Antibody mutations at a helix and strand edge of a glycosyltransferase

The site on this two-domain glycosyltransferase from Gammaproteobacteria poses a mixed chemical problem. A helix sets charged side chains among aliphatic ones, while the neighbouring strand offers both backbone hydrogen bonds and an aromatic ring. An antibody Fv must cover the nonpolar surface without stranding polar groups away from water. All structures and binding outcomes here are predictions, with no measured affinities behind them.

Target sequence: MSNRLSVVMIAKNAADLLPDCLGSVSWADEIIVLDSGSTDNTVELARGLGAQVYTHTDWRGYGIQRQRAQDYATGDWVFDDRYR

Starting Fv: VH: QVQLVQSGAEVKKPGASVKVSCKASGYTFTSHLMHWVRQAPGQGLEWMGTIVPSTGLTNYAQKFQGRVSMTRDTSTSTVYMELSSLRYEDTAVYYCARDMDWDRSGSESYYYDALDYWGQGTLVTVSS VL: QSVLTQPASVSGSPGQSITISCTGTSSDVLKNKPVSWYQQHPGKAPKLMIYENSKRPSGVSSRFSGSKSGNTASLTISGLQAEDEADYYCFSLVLFKTYVFGGGTKLTVL

Modelled complex:
Amino acid sequence: MSNRLSVVMIAKNAADLLPDCLGSVSWADEIIVLDSGSTDNTVELARGLGAQVYTHTDWRGYGIQRQRAQDYATGDWVFDDRYR
Amino acid sequence: QVQLVQSGAEVKKPGASVKVSCKASGYTFTSHLMHWVRQAPGQGLEWMGTIVPSTGLTNYAQKFQGRVSMTRDTSTSTVYMELSSLRYEDTAVYYCARDMDWDRSGSESYYYDALDYWGQGTLVTVSS
Amino acid sequence: QSVLTQPASVSGSPGQSITISCTGTSSDVLKNKPVSWYQQHPGKAPKLMIYENSKRPSGVSSRFSGSKSGNTASLTISGLQAEDEADYYCFSLVLFKTYVFGGGTKLTVL
């Protein structure tokens, strides 16, 4: 199968939202969460829900964080889910 | 020093259930995911699932969905794996393994998904 | 049916370098995925040797090195010693919610 779908999202302190967010995209083959330096359970929950998590705390704006997240994606199609 | 100590070997009949414990010490129990991995005699390692100790959230390998239950007790820093409806092919050594590097104070970037400390293993034998 | 393919066995003589590969069955399985490597001696629990493709935990000999190029991760052992005779496994989160070990490689030191 060569039609893999990746969902990418950036997140910071999003623990309350993540179960619903990741549930809504559970159809994806790959979920990338770029953590911007969470201090709550965001990273723990994202990893527990099976997402691939990367942390970059050197915030340089949404565009750069989104590009970092997209650069980790490996799917044939990439969906950029805008959650903070 | 980090240590994961598992319960002792078990002999079970087909159709029974087994519950293996893994007591963690030497680190903050709720700061690291815990994985369960098994190894049948002469075979490779097989990932079974992961538990988030702080919340109890679990993620099971599809092969075991419906037969495996992972739980934890934060007051005793212990995780449990229960496998039901046992078959002969469930004969294996069962390991708990801690996920690495949850505590990120001061760091810039991380990659995750490594198992840095392992329990000693628990042999479960399924025979009639 | 692991999506991570390793050779079943490799061998080398003391002092040589050997490399064990771990390749995704599709060309993008390991792209941008961190890979870790484990050593297992008979009767013992596995031991983490390499994480994040190329990093060594404290206490692991610098004779062990890791690399990854696209869809293939590699573990290299230089200055091969008898004690390196063991099984070696790669490990990664390869799809949403799915962690996978490679099939394992038996290293024999001749």

Binder residues carry HC (heavy chain) or LC (light chain), and unprefixed residues belong to the target. Numbering is sequential along each chain. Each variant is made from, and compared with, the incumbent, the best design so far.

The first variant is LC F96Q. In CDR-L3, the phenylalanine rests against target Ser26, Ile31, Gly50 and Ala51 and shares a backbone hydrogen bond with Asp29. The variant is predicted to bind more weakly and is dropped. It yields no reliable pose, but a flexible amide probably replaces the ring's broad nonpolar surface poorly.

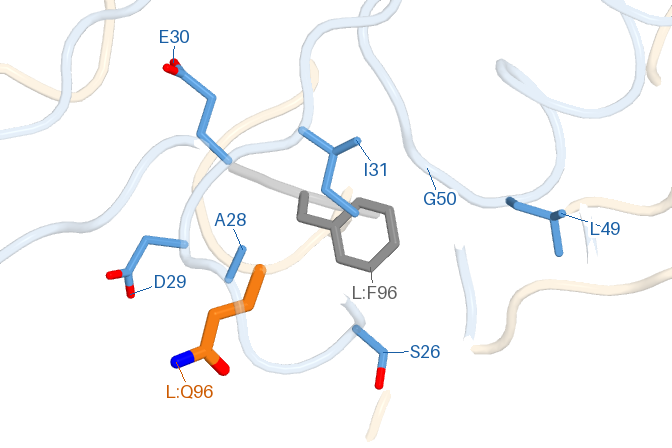
LC F96Q near target Ser26, Ile31 and Gly50, with the old side chain gray, the new one orange and target residues blue. These views use one predicted model apiece and draw its polar contacts as dashes; the text follows the consensus of the predictions, so the two can differ.

HC E108A comes with LC L93T. The glutamate's backbone bonds to that of Thr57, and the leucine lies against Gln52. Predicted binding is far weaker, so the starting design stays. The complex cannot be placed with confidence. Both side chains shrink, and either change could be responsible.

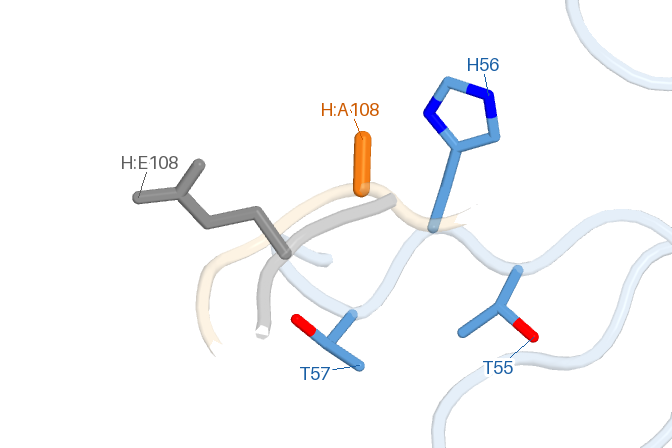
HC E108A beside Thr55, His56 and Thr57.

HC R104Q replaces a CDR-H3 arginine that forms a salt bridge with Asp35 and a hydrogen bond to the Ser38 backbone. The variant is predicted to bind about as tightly and is not kept. Glutamine finds no lasting partner, and LC Asp28 loses its salt bridge to Arg4. New bonds from HC Ser107 to Thr57 may compensate.

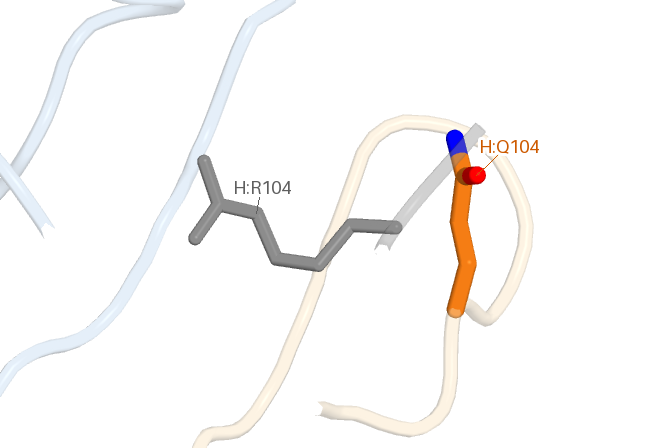
HC R104Q, with the old binder laid onto the new pose and no target residue near enough to draw.

HC Y110V alters a CDR-H3 tyrosine that pairs with Thr55 backbone to backbone. This variant is predicted to bind more tightly and becomes the incumbent. Valine packs against Tyr54, HC Tyr111 reaches Val53, and LC Leu95 meets Asp29, although HC Arg104 loses its bond to Ser38. A beta-branched residue favors an extended backbone, which may help the loop lie along the target strand.

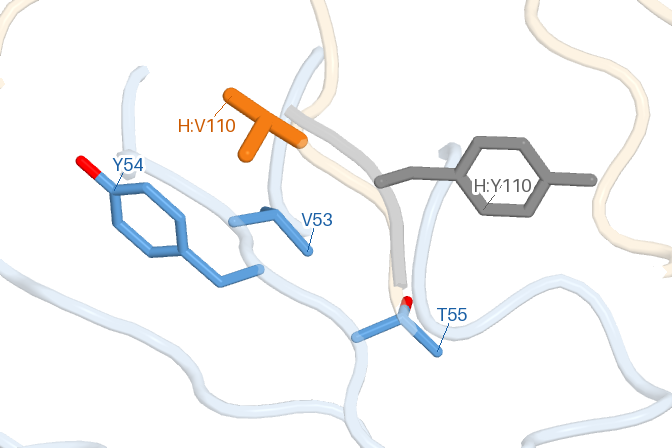
HC Y110V beside Val53, Tyr54 and Thr55.

HC R104Y is paired with LC F96D. The arginine now only grazes Ser38, while the phenylalanine still covers the patch around Ile31 and Gly50. The pair is predicted to bind far more weakly and is discarded. No dependable pose emerges. Given the earlier single mutations, the likelier cause is aspartate, whose charge would be costly to bury.

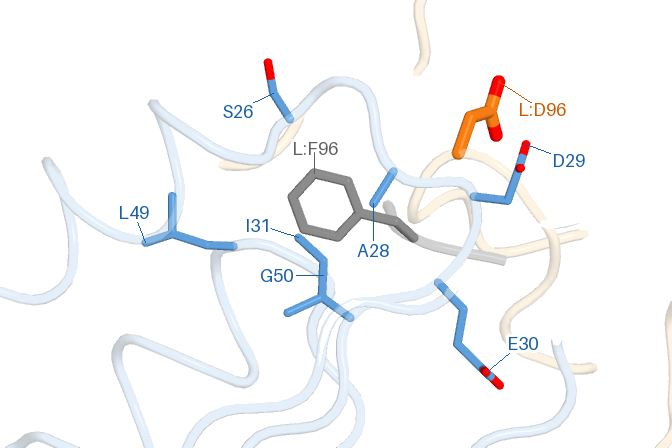
LC F96D near Asp29, Glu30, Ile31 and Gly50.

Next come HC Y111R and LC L93E. The tyrosine contacts Val43, Arg47 and Val53 and hydrogen-bonds to Thr55; the leucine touches Gln52. Modelled binding is much weaker, and the incumbent stands. The new contacts are uncertain. Arginine might repel Arg47, or glutamate might spoil the packing on Gln52.

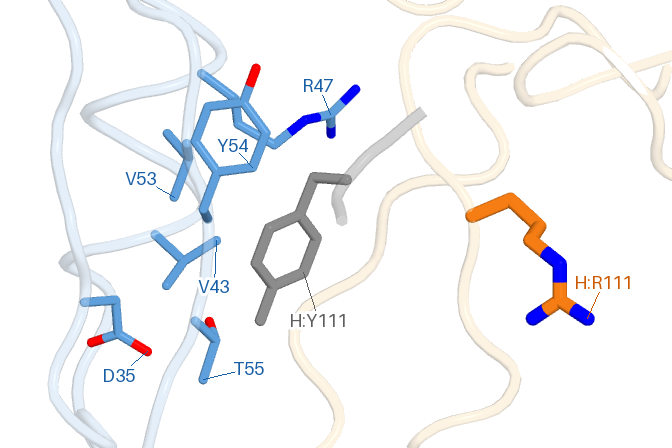
HC Y111R, laid onto the earlier design's pose, near Val43, Arg47 and Val53.

HC G106V and HC Y111F change a glycine that brushes Thr57 and the same tyrosine between helix and strand. Predicted binding is essentially unchanged, and neither is retained. Valine makes no steady contact, and phenylalanine settles against Tyr54. The tyrosine hydroxyl appears dispensable, unless the two mutations offset each other.

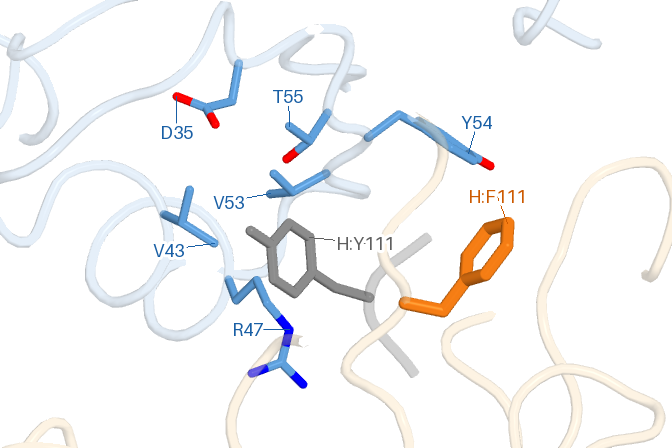
HC Y111F near Val43, Arg47, Tyr54 and Thr55.

HC Y111T, alone, removes the ring that meets Val43, Arg47 and Val53. The variant is expected to bind about as tightly as the incumbent, which stays. Threonine packs against Arg47 and Val53 and hydrogen-bonds to both, while HC Val52 and HC Ser54 lose touch with Glu44. These gains and losses plausibly cancel.

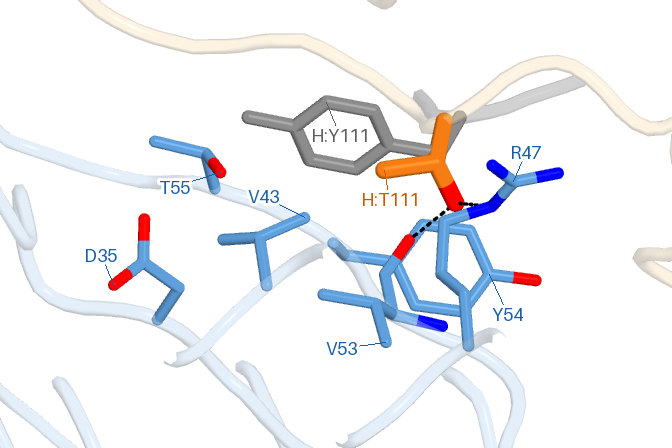
HC Y111T near Val43, Arg47 and Val53.

HC E108T changes a glutamate that leans on His56 and sits near the like charge of Asp58. Computed binding hardly moves, so glutamate remains. Threonine keeps the His56 contact, and the repulsion it removes seems to cost little.

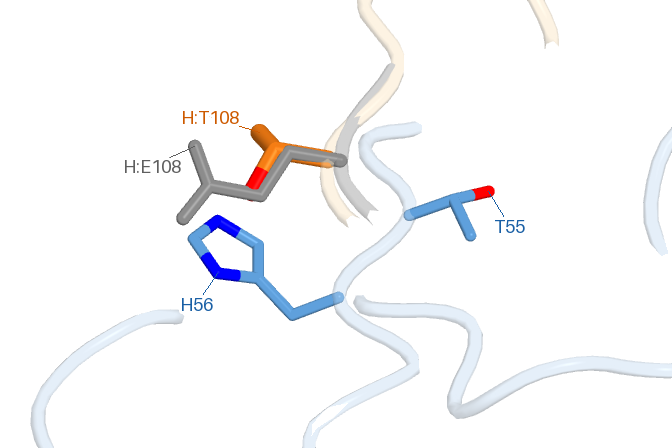
HC E108T beside Thr55 and His56.

In CDR-H2, HC V52I lengthens a valine lying against Glu44 and Gly48 on the helix. The variant is predicted to bind more tightly and takes over as incumbent. Isoleucine keeps both contacts and adds Leu45 and Leu49. HC Thr55 gives up Leu45, but HC Leu57 gains Pro19, HC Asn59 gains Leu49, and HC Tyr111 packs against target Thr55. Gly48 has no side chain, probably leaving room for the extra carbon to reach the leucines.

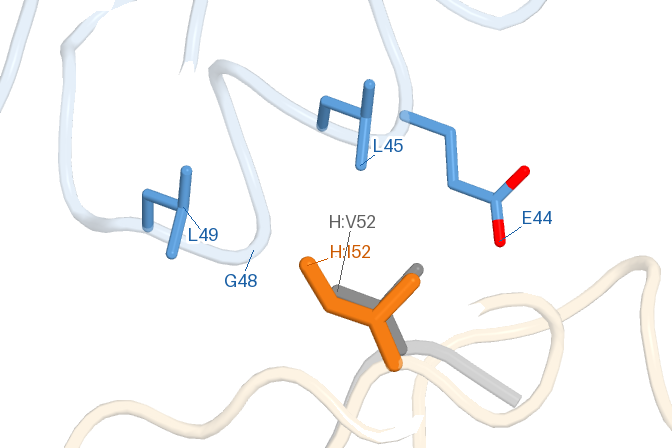
HC V52I with Glu44, Leu45, Gly48 and Leu49.

HC S107R replaces a serine whose backbone pairs with that of Thr57. No clear change in binding is predicted, and serine stays. Arginine preserves the pairing and adds a further bond to Thr57 and a salt bridge to Asp58. The cost of desolvating and ordering a long side chain may consume that gain.

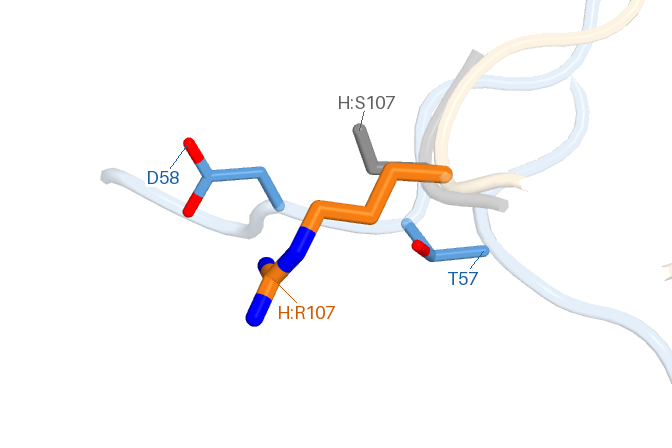
HC S107R beside Thr57 and Asp58.

HC Y111H arrives with LC D28K. The tyrosine spans Val43, Arg47 and Val53 through Thr55, while the CDR-L1 aspartate skims Arg4 and Thr74. This variant is predicted to bind more tightly, and both mutations carry forward. Histidine retains most of the packing and the Thr55 hydrogen bond, and pairs its backbone with Val53. Lysine rests on Thr74, and the HC Tyr112 backbone bonds to Arg47. A smaller ring may seat the loop more snugly, but neither mutation is tested alone.

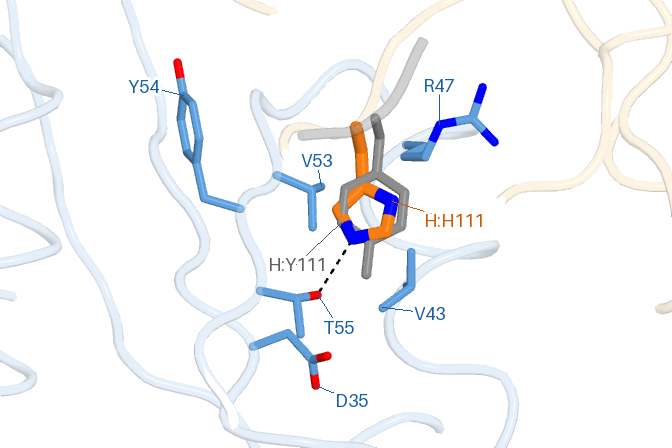
HC Y111H among Val43, Arg47, Val53, Tyr54 and Thr55.

HC T50L and LC F96H alter a threonine at the fringe of Gly48 and the ring covering target Ser26, Glu30, Ile31, Gly50 and Ala51. The result is predicted to bind more weakly and is set aside. Leucine packs against Gly48, and HC Asn59 bonds to that residue's backbone. Histidine hydrogen-bonds to the Gly50 backbone but packs only against target Ser26 and Ile31, and LC Leu95 leaves Asp29. Reduced nonpolar coverage would fit the other replacements of LC Phe96, though the leucine may contribute.

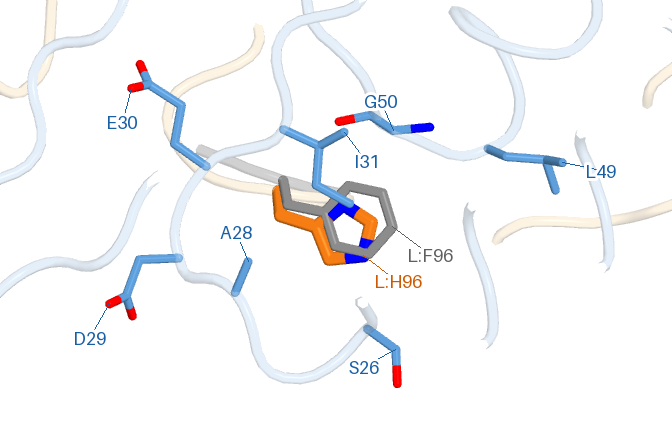
LC F96H near target Ser26, Asp29, Ile31 and Gly50.

HC E108I is combined with LC V29L. The glutamate lies against His56, and the valine has no consistent target contact. Predicted binding is tighter, making this the incumbent. Isoleucine keeps the His56 contact. Leucine scarcely reaches Arg4, yet LC Ser26 and the LC Ser27 backbone now hydrogen-bond to that arginine. Either more hydrophobic packing on His56 or a reshaped CDR-L1 could explain the gain.

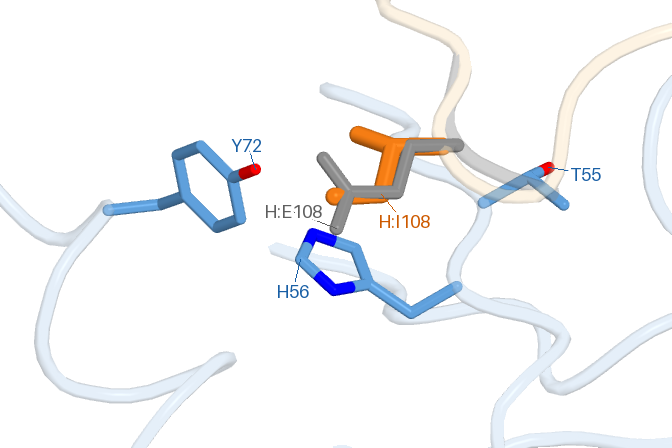
HC E108I near Thr55, His56 and Tyr72.

HC W102P and HC V110P replace CDR-H3 residues touching Val43 and Tyr54, respectively. The variant is predicted to bind more weakly and is not adopted. HC Pro110 still meets Tyr54, but HC Pro102 only brushes Arg47, and HC Ser107 loses a bond to Thr57. Lost packing on Val43 and proline's restricted backbone are both plausible causes.

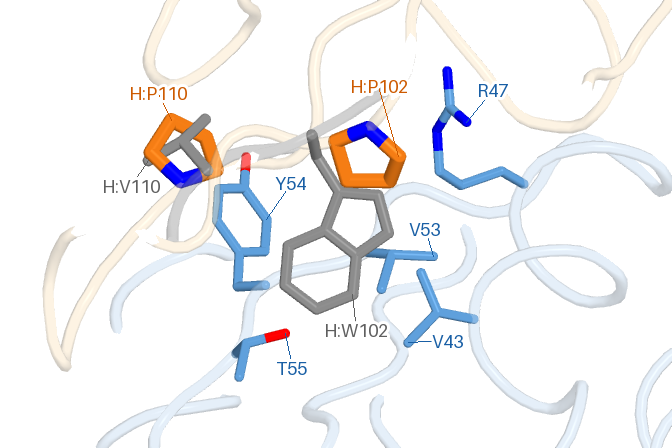
HC V110P and HC W102P with Val43, Arg47 and Tyr54.

HC W102Y accompanies LC V94E. The tryptophan sits against Val43, and the valine lightly touches Gln52. The pair is predicted to bind far more weakly, leaving the incumbent in place. Tyrosine still contacts Val43, while glutamate finds no stable partner. LC Lys28 gains contact with Thr74, but LC Ser26 and LC Ser27 release Arg4, and LC Lys33 loses its salt bridge to Glu30. These light-chain losses suggest that the new charge disturbs CDR-L1, though its effect is not isolated.

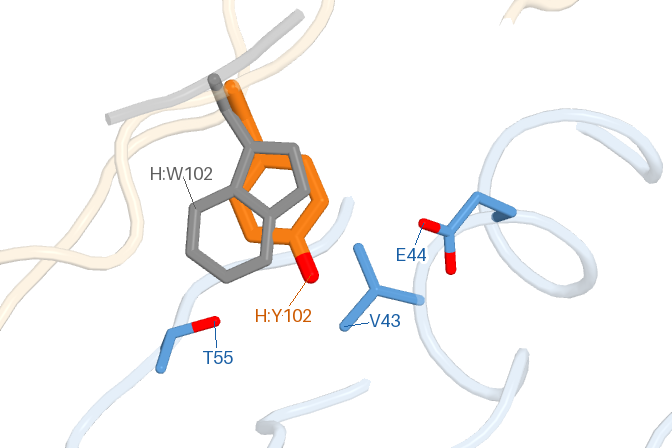
HC W102Y near Val43, Glu44 and Thr55.

The best design overall carries HC V52I, E108I, Y110V and Y111H with LC D28K and V29L. It is predicted to bind far more tightly than the start, and its interface is modelled with confidence.

Final Fv: VH: QVQLVQSGAEVKKPGASVKVSCKASGYTFTSHLMHWVRQAPGQGLEWMGTIIPSTGLTNYAQKFQGRVSMTRDTSTSTVYMELSSLRYEDTAVYYCARDMDWDRSGSISVHYDALDYWGQGTLVTVSS VL: QSVLTQPASVSGSPGQSITISCTGTSSKLLKNKPVSWYQQHPGKAPKLMIYENSKRPSGVSSRFSGSKSGNTASLTISGLQAEDEADYYCFSLVLFKTYVFGGGTKLTVL

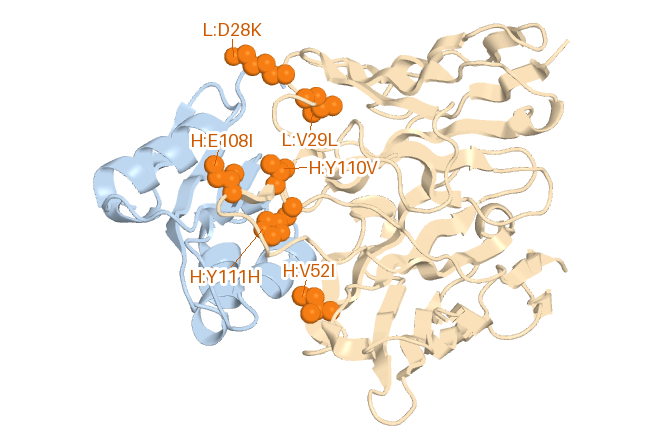
The final complex, with the target pale blue, the binder pale orange and side chains that differ from the start as orange spheres.

On the helix, the predictions favor an aliphatic side chain such as HC Ile52, long enough to reach Leu45 and Leu49. Nearby, HC Trp102 covers Val43, and HC Asp99 and HC Asp113, never varied, pair with Arg47. Along the strand they favor CDR-H3 backbone hydrogen bonds and branched nonpolar residues: HC Val110 on Tyr54 and, less certainly, HC Ile108 on His56. Between helix and strand, HC position 111 accepts several neutral side chains, with histidine in the best design. In the light chain they favor the nonpolar ring of LC Phe96 by Ile31, probably LC Leu93 on Gln52, and polar CDR-L1 partners for Arg4 and Glu30.

The predictions disfavor polar replacements for LC Phe96. On the evidence of paired mutations only, they also disfavor new acids in CDR-L3, arginine at HC position 111 and prolines in CDR-H3. Salt bridges from HC positions 104 and 107 bring little predicted benefit.